# Fitting a nanobody to ribosomal protein bS18

The target is small ribosomal subunit protein bS18 from Gemmataceae, possibly just one domain of it: MQPKKLRRHRHLQCRYCTKQGCPRPAFVDYKDVANLKKMMTSNAKLFGRKRSGLCATYQRAMAEAVKRARFMGLLPYVGE

The starting binder is a 123-residue nanobody: QVQLVESGGGLVQAGGSLRLSCTASGRTSNIDIVAWFRQAPGKERDRVSAITISSGTTWYHDSVKGRFTISRDNAKNTVYLQMNSLKPEDTAVYYCAALVDDDDDPFSSETYWGQGTQVTVSS

Backbone model:
Amino acid sequence: MQPKKLRRHRHLQCRYCTKQGCPRPAFVDYKDVANLKKMMTSNAKLFGRKRSGLCATYQRAMAEAVKRARFMGLLPYVGE
Amino acid sequence: QVQLVESGGGLVQAGGSLRLSCTASGRTSNIDIVAWFRQAPGKERDRVSAITISSGTTWYHDSVKGRFTISRDNAKNTVYLQMNSLKPEDTAVYYCAALVDDDDDPFSSETYWGQGTQVTVSS
């Protein structure tokens, strides 16, 4: 069985973006740990953009949310 | 590059109120988030509350939600923790901490801690 692949811009793979663009201002809630973990390896490393599928703006917002969650002790630092 | 000074601690009876202040000096423009932590004798340090400086978004530990309020005064580089309906189990040293972004590396940040202020709630 072949998976169906749509020819589309990387932004259409971004779960925050629509055909009309990506919502602004970009926001990712650092308190929503389950959401952050979806974009992370088992070693608590944030996925790169190829793997995450996020647009540049939301990749940056996700990274900032992860920094905040680590600071708050809600997520481990890499290799912890 | 950033110094944090807590104030406002003291002795108070159960049911009382205190307001803690955390004043930042130095390179304060890079402060991303400020949080209050507390540590009771013989226990690990615990999260209390946090505020994201750019957005004003707040977070509260369930044990203090509805009783504590975090706020900021950006003109004074000060974050406040208003503590109402205090209980003996709130007794701890309260620490202010800040996550500060690095000027030279947008993916790097450092954590700075204040000296702590004692809060004692008597029954």
């Amino acid at each position: 069985m072949q998976p169906k692949k749509l020819r589309r811009h990387r932004h259409l793979q971004c779960r925050y973006c629509t055909k009309q663009g990506c919502p602004r201002p970009a926001f990712v809630d650092y308190k929503d740990v389950a959401n952050l973990k979806k974009m992370m390896t088992s070693n608590a490393k944030l996925f790169g953009r190829k793997r995450s599928g996020l647009c540049a703006t939301y990749q940056r917002a996700m990274a900032e949310a992860v920094k905040r969650a680590r600071f708050m002790g809600l997520l481990p630092y890499v290799g912890e | 590059q950033v110094q944090l000074v807590e104030s406002g601690g003291g002795l108070v009876q159960a049911g009382g109120s205190l307001r803690l202040s955390c004043t930042a000096s130095g390179r304060t423009s890079n402060i991303d988030i400020v949080a209050w932590f507390r540590q009771a004798p013989g226990k690990e340090r615990d999260r209390v509350s946090a505020i994201t400086i750019s957005s004003g978004t707040t977070w509260y530990h369930d044990s203090v939600k509805g009783r504590f309020t975090i706020s900021r005064d950006n003109a004074k580089n000060t974050v406040y923790l208003q503590m109402n309906s205090l209980k003996p189990e709130d007794t701890a040293v309260y620490y202010c901490a800040a996550l500060v972004d690095d000027d030279d590396d947008p993916f790097s940040s450092e954590t700075y801690w204040g000296q702590g202020t004692q809060v004692t709630v008597s029954s």

The site is a helical stretch of the target and its neighboring loops. Phe71 and Met72 form a hydrophobic patch, bordered by Tyr30 and Leu74 and by the charged side chains of Lys31, Glu64, Lys67 and Arg68. At the start, the binder's Ile33, Ala35, Ala50, Trp59, Ala97, Leu99 and Thr111 cover this patch, while its Asp32 and Asp101 form salt bridges with Arg68 and Lys67, respectively.

All structures and binding outcomes here come from a structure prediction model, and none has been measured in an assay. Each variant is compared with the parent, the best design up to that point. Residues are numbered sequentially along each chain, not by an antibody scheme.

## CDR3 and CDR2 around Lys67 and Phe71

The first variant has arginine in place of Ala98 and lysine in place of Ser109, and its predicted binding is much weaker. In the parent, these small CDR3 residues only graze the target's Phe71 and Lys67, respectively. The variant has no reliable pose to inspect. Added positive charge near Lys67 is a plausible problem, but neither swap can be blamed alone.

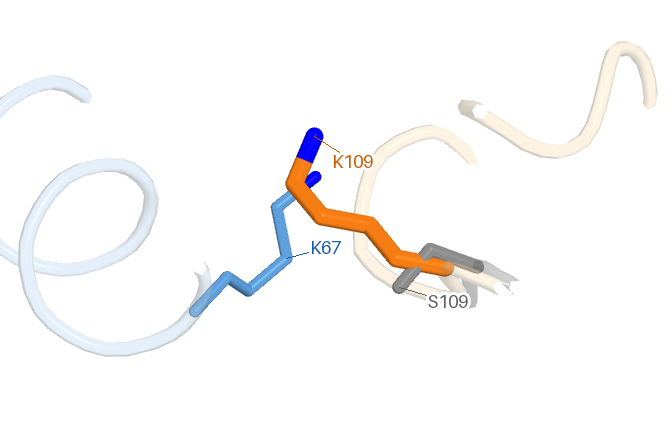
Lysine in place of Ser109 near the target's Lys67, overlaid on the parent's pose, with the old side chain gray, the new one orange and the target blue. Dashes in these pictures mark polar contacts in a single prediction; only those that persist from model to model count as bonds in the text.

Asparagine in place of the binder's Thr57, together with alanine in place of Leu99, is predicted to diminish binding sharply. Thr57 only brushes the target's Lys31, whereas Leu99 rests against Lys67 and Phe71. The model cannot place this variant with confidence. Shortening the leucine probably removes useful hydrophobic contact, though the asparagine may contribute.

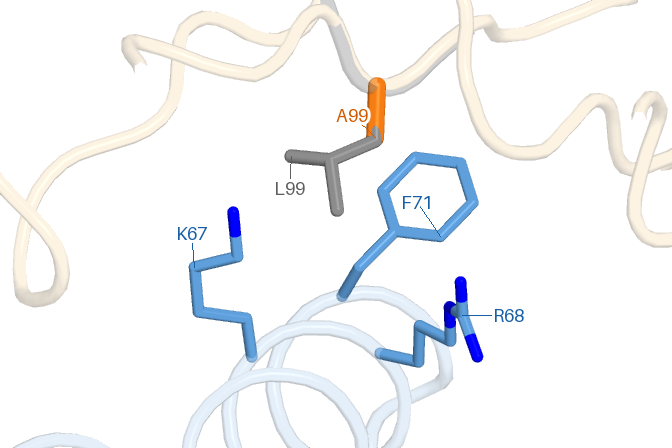
Alanine in place of Leu99, overlaid on the parent's pose beside the target's Lys67, Arg68 and Phe71.

Leucine in place of Pro106 leaves predicted binding about the same. The proline hardly meets the target's Lys67. The leucine hydrogen-bonds to it through its backbone, and the binder's Phe107 gains contact with the target's Ala63. These additions bring no clear benefit, so Pro106 stays.

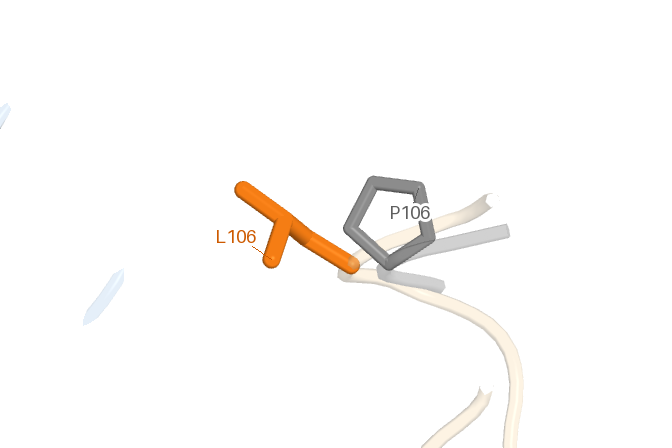
Leucine in place of Pro106, with no target residue near enough to be drawn.

With proline in place of the binder's Thr57 and alanine in place of Leu99, the design falls far behind in the prediction. Again no dependable pose emerges. The shared alanine makes lost packing against the target's Lys67 and Phe71 the simplest explanation, but it is never tested by itself.

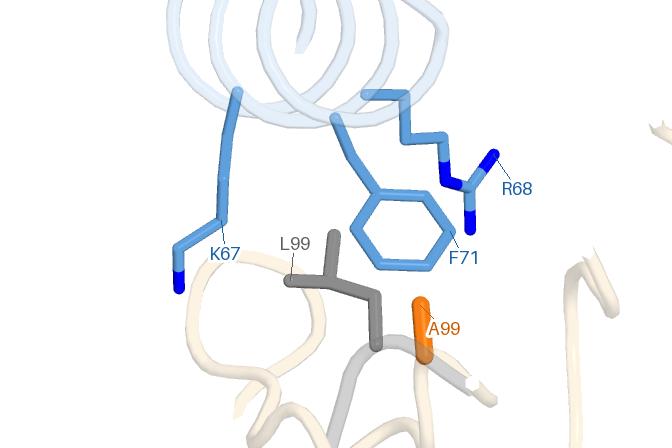
Alanine in place of Leu99, with the target's Lys67, Arg68 and Phe71.

## CDR2 and CDR1 around Met72 and Arg68

Glycine in place of Ala50, paired with arginine in place of Ser54, performs about as well as the parent in silico. Losing the alanine's methyl group leaves little contact with the target's Met72, and neither residue at 54 engages the target steadily. The pose shifts: the binder's Ala35 and Arg47 leave Met72, its Phe37 meets Phe71, and Arg47 moves its hydrogen bond from the backbone of Gly73 to that of Arg70. Gains and losses appear to cancel, and the parent stays.

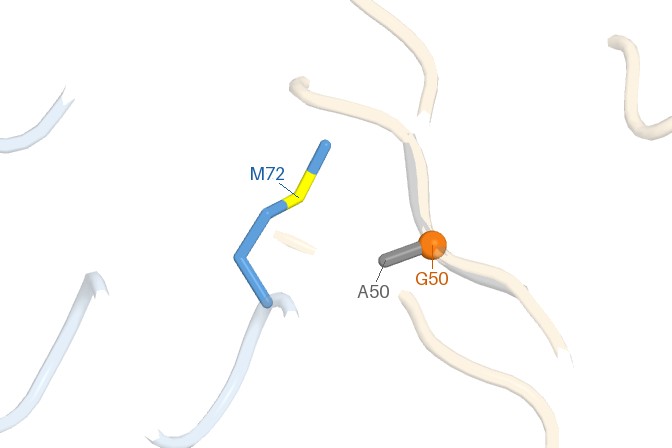
Glycine in place of Ala50 beside the target's Met72, with the parent overlaid on the new pose.

Leucine in place of Ile33 makes no real difference to predicted binding. Both isomers cover the target's Phe71 and Met72, but leucine trades contact with Tyr30 for Arg68. The binder's Asp32 and Asp101 also end up near the like-charged Glu64 of the target. Either hydrophobic shape seems to serve, and isoleucine is retained.

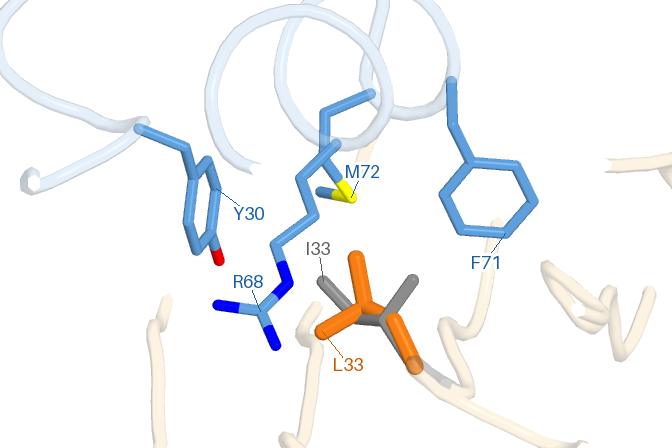
Leucine in place of Ile33, among the target's Tyr30, Arg68, Phe71 and Met72.

Glutamate in place of Asp32 is predicted to boost binding, and this variant becomes the parent. Surprisingly, the aspartate's salt bridge to the target's Arg68 disappears, and the longer glutamate only skims Arg68 and Tyr30. The binder settles differently, with Phe37 against Phe71 and Arg47 against Gly73, hydrogen-bonded to the backbone of Arg70. Meanwhile Ile33 leaves Tyr30, and Ala35 and Arg47 leave Met72. The new pose may help, but the Gly50 variant shifts similarly without a gain, so contacts do not fully explain the result.

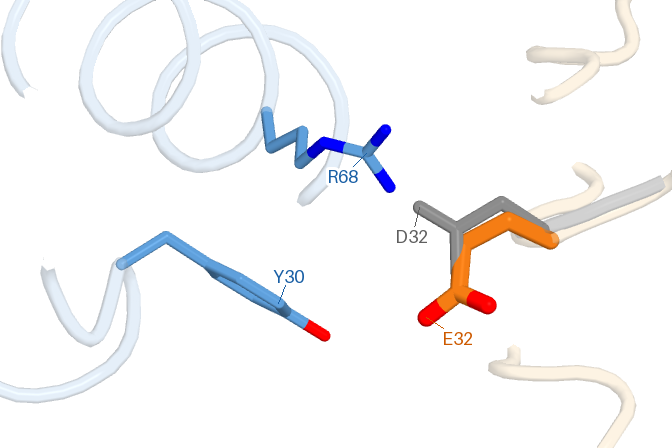
Glutamate in place of Asp32 near the target's Tyr30 and Arg68, with the earlier binder overlaid on the new pose.

## The rim of the hydrophobic patch

Tryptophan in place of the binder's Thr57 is predicted to bind far worse. In the current parent, the threonine sits just within reach of the target's Met72. The variant has no trustworthy pose, so the cause is uncertain, but the large, rigid indole may not fit this edge of the patch.

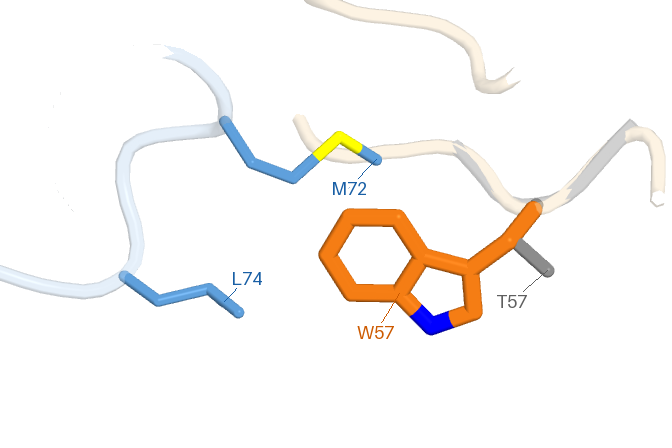
Tryptophan in place of the binder's Thr57, overlaid on the parent's pose near the target's Met72 and Leu74.

A variant with phenylalanine in place of Leu99 underperforms badly in silico. The leucine now lies against the target's Arg68 and Phe71, and with the ring the model finds no convincing pose. Both side chains are hydrophobic, which points to size or shape. Taken with the alanine variants, this suggests a space that suits leucine closely.

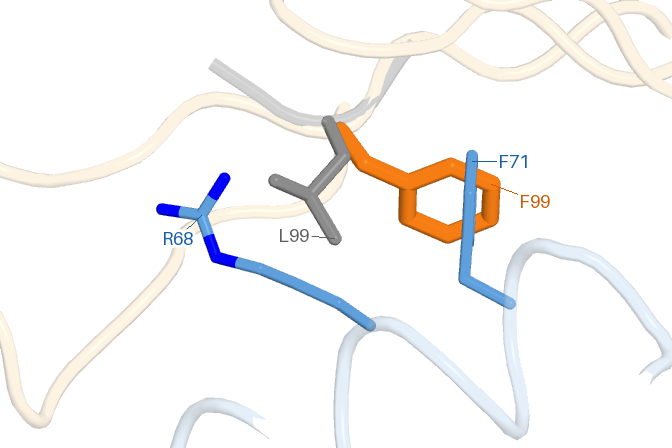
Phenylalanine in place of Leu99, overlaid on the parent's pose beside the target's Arg68 and Phe71.

## The charged face at Glu64, Lys67 and Arg68

Predicted binding holds about level with phenylalanine in place of Ser109. In the parent, the serine hydrogen-bonds to the target's Glu64 and Lys67. The ring gives up those bonds and lies along Lys67 and Arg68, whose long side chains offer nonpolar surface. The binder's Glu32 and Ile33 also engage Tyr30, and its Phe107 meets Glu64. Packing seems to compensate for the lost bonds, and serine stays.

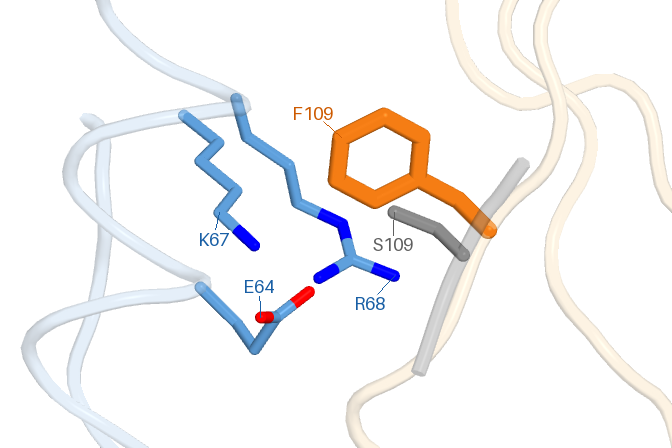
Phenylalanine in place of Ser109, with the target's Glu64, Lys67 and Arg68.

Glutamate in place of Asp101 and glycine in place of Ser108 together tie with the parent in the prediction. Either acid at 101 forms a salt bridge with the target's Arg68, and either residue at 108 scarcely reaches Glu64. The binder's Glu32 and Ile33 gain contact with Arg68, and Leu99 with Lys67, but the chemistry changes little. Neither swap is kept.

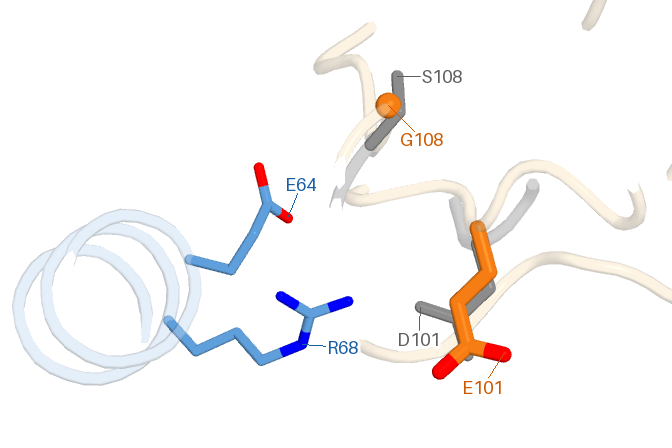
Glutamate in place of Asp101 and glycine in place of Ser108, with the target's Glu64 and Arg68.

With isoleucine in place of both Glu32 and Ser108, predicted binding is weaker. Ile32 rests on the target's Arg68 more fully than the glutamate does, but cannot complement its charge. Ile108 only grazes the target's Arg60 and Glu64, and the binder's Asp101 comes close to the like-charged Glu64. A poorer charge match could explain the decline, though the two swaps cannot be separated.

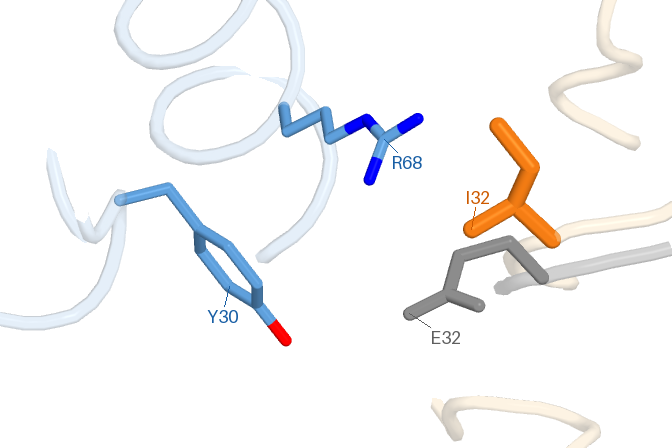
Isoleucine in place of Glu32, beside the target's Tyr30 and Arg68.

## The flanks at Leu74 and Ala26

Phenylalanine in place of the binder's Thr57, combined with tyrosine in place of Phe107, comes out ahead in the prediction, and both swaps carry forward. Where threonine hardly reaches the target's Met72, Phe57 lies against Lys31, Met72 and Leu74. It apparently fits where the larger tryptophan may not.

Tyr107 keeps the old ring's contacts with the target's Ala26, Thr57, Arg60 and Ala61, and adds a hydrogen bond to the backbone of Ala26, as its extra hydroxyl would allow. The binder's Glu32 also hydrogen-bonds to Tyr30, while Ile33 gains Tyr30 and Arg68. Either swap, or both, could account for the improvement.

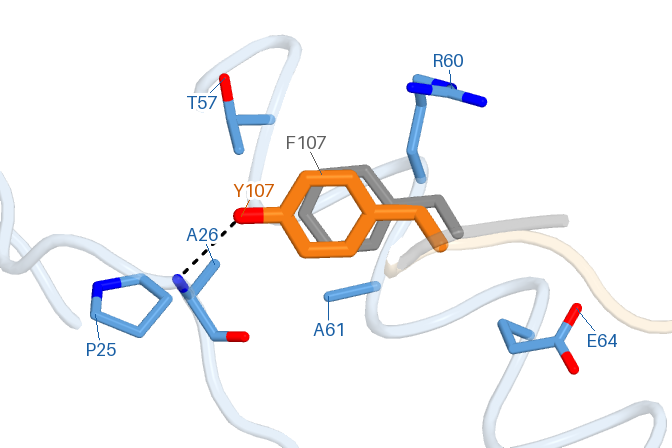
Tyrosine in place of Phe107, among the target's Pro25, Ala26, Thr57, Arg60, Ala61 and Glu64.

## Around Arg68 and Tyr30

The variant with phenylalanine in place of Thr58 and proline in place of Asp101 outperforms the parent in silico and replaces it. Phe58, like the threonine, makes only glancing contact with the target's Met72. Pro101 rests against Arg68 but gives up the salt bridge, and the binder's Trp59 loses contact with Leu74. These contacts do not explain the gain. Proline might steady CDR3, though it cannot be credited apart from Phe58.

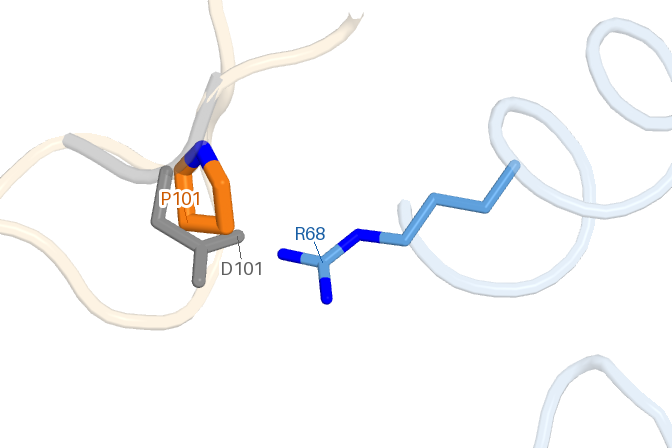
Proline in place of Asp101, next to the target's Arg68.

Arginine in place of both Ile33 and Ser109 is predicted to diminish binding greatly. In the parent, Ile33 nestles among the target's Tyr30, Arg68, Phe71 and Met72, while Ser109 hydrogen-bonds to Glu64 and Lys67. The variant yields no credible pose. One swap would push a charge into the hydrophobic patch and the other would put one beside Lys67, so either could be responsible.

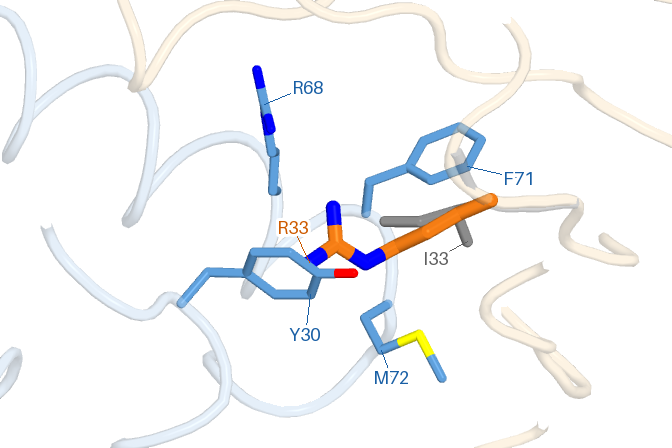
Arginine in place of Ile33, overlaid on the parent's pose among the target's Tyr30, Arg68, Phe71 and Met72.

Aspartate in place of Thr52 makes predicted binding stronger, giving a new parent. The threonine leans on the target's Met72, whereas the aspartate hydrogen-bonds to Tyr30, whose hydroxyl is a natural partner for a carboxylate. The binder's Glu32 releases Tyr30 and forms a salt bridge with Arg68, and Leu99 gains contact with Lys67. The likely benefit is that each acid now has a partner of its own.

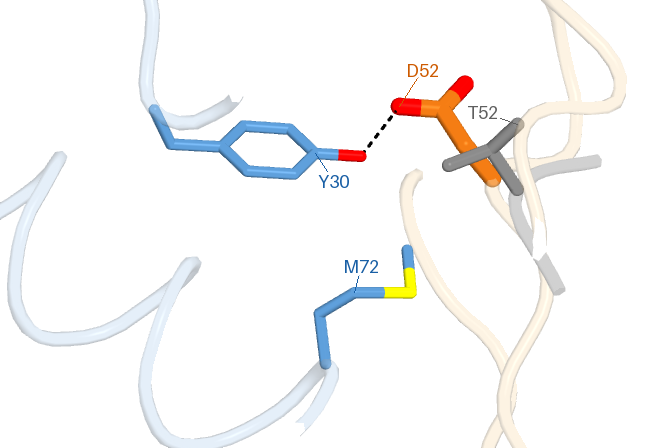
Aspartate in place of Thr52, with the target's Tyr30 and Met72.

## Along the helix and its neighboring loops

With phenylalanine in place of both Ala35 and Tyr107, the design is predicted to bind much worse, and its pose is uncertain. Ala35 sits directly against the target's Phe71, where a ring may have no room. Phe107 lacks the hydroxyl that presumably bonds to the backbone of Ala26. Earlier parents dock with Phe107, so crowding at 35 is the likelier cause, though it is not tested alone.

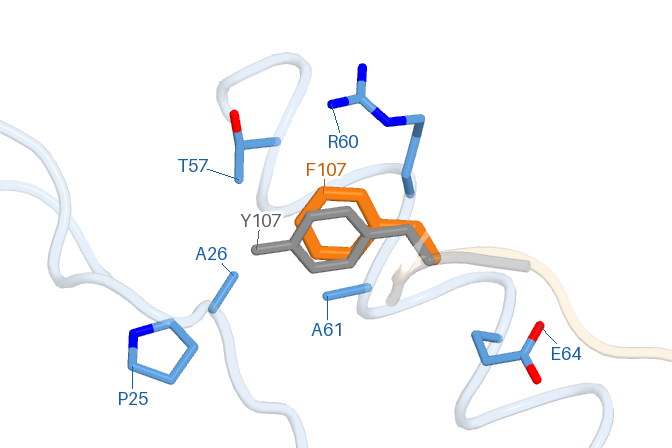
Phenylalanine in place of Tyr107, among the target's Pro25, Ala26, Thr57, Arg60, Ala61 and Glu64.

Threonine in place of Asp52, along with arginine in place of Ser109, comes out far behind in the prediction. The swaps remove the side chains that hydrogen-bond to the target's Tyr30, Glu64 and Lys67, and no reliable pose remains. This variant is simply the previous parent plus Arg109, which implicates the arginine. Since bulky phenylalanine is tolerated there in an earlier parent, positive charge near Lys67 and Arg68 is a more likely problem than size.

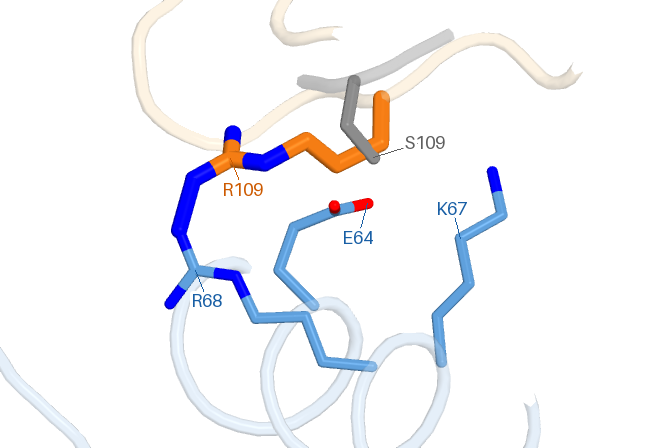
Arginine in place of Ser109, with the target's Glu64, Lys67 and Arg68.

## What bS18 wants from a binder

The best design carries Glu32, Asp52, Phe57, Phe58, Pro101 and Tyr107. Its predicted binding is far stronger than the starting nanobody's, and its interface is modelled with confidence.

Its sequence is: QVQLVESGGGLVQAGGSLRLSCTASGRTSNIEIVAWFRQAPGKERDRVSAIDISSGFFWYHDSVKGRFTISRDNAKNTVYLQMNSLKPEDTAVYYCAALVPDDDDPYSSETYWGQGTQVTVSS

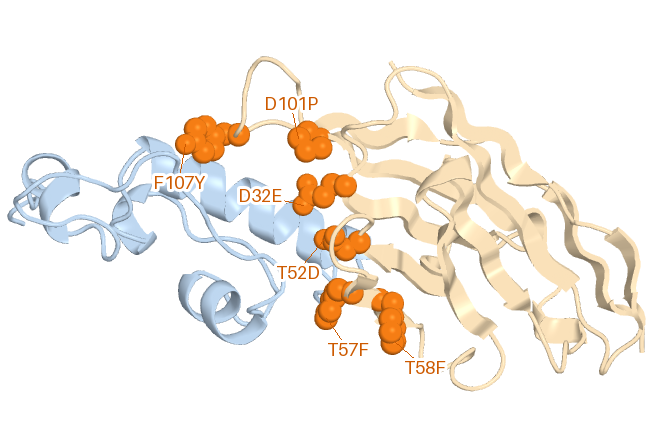
The final complex, with the target pale blue, the binder pale orange and side chains that differ from the start shown as orange spheres.

The predictions favor a closely fitted hydrophobic surface over the target's Phe71 and Met72. The binder supplies isoleucine at 33, where leucine also serves, leucine at 99, and small alanines at 35, 50 and 97, supported by Phe37, Trp59 and Thr111. Phe57 extends this surface toward the target's Lys31 and Leu74.

Around the patch, they favor well-matched polar partners. The binder's Glu32 pairs with the target's Arg68, Asp52 with Tyr30, Asp105 with Arg60, and Ser109 with Glu64 and Lys67. Tyr107 combines ring packing with a hydrogen bond to the backbone of Ala26. In the framework, Arg47 bonds to the backbone of the target's Arg70 and Leu75 and forms a salt bridge with Glu80.

The predictions argue most directly against tryptophan at binder position 57, phenylalanine at 99 and positive charge at 109. With less certainty, because those swaps come in pairs, they also discourage shrinking Leu99, enlarging Ala35 and putting a charge at 33.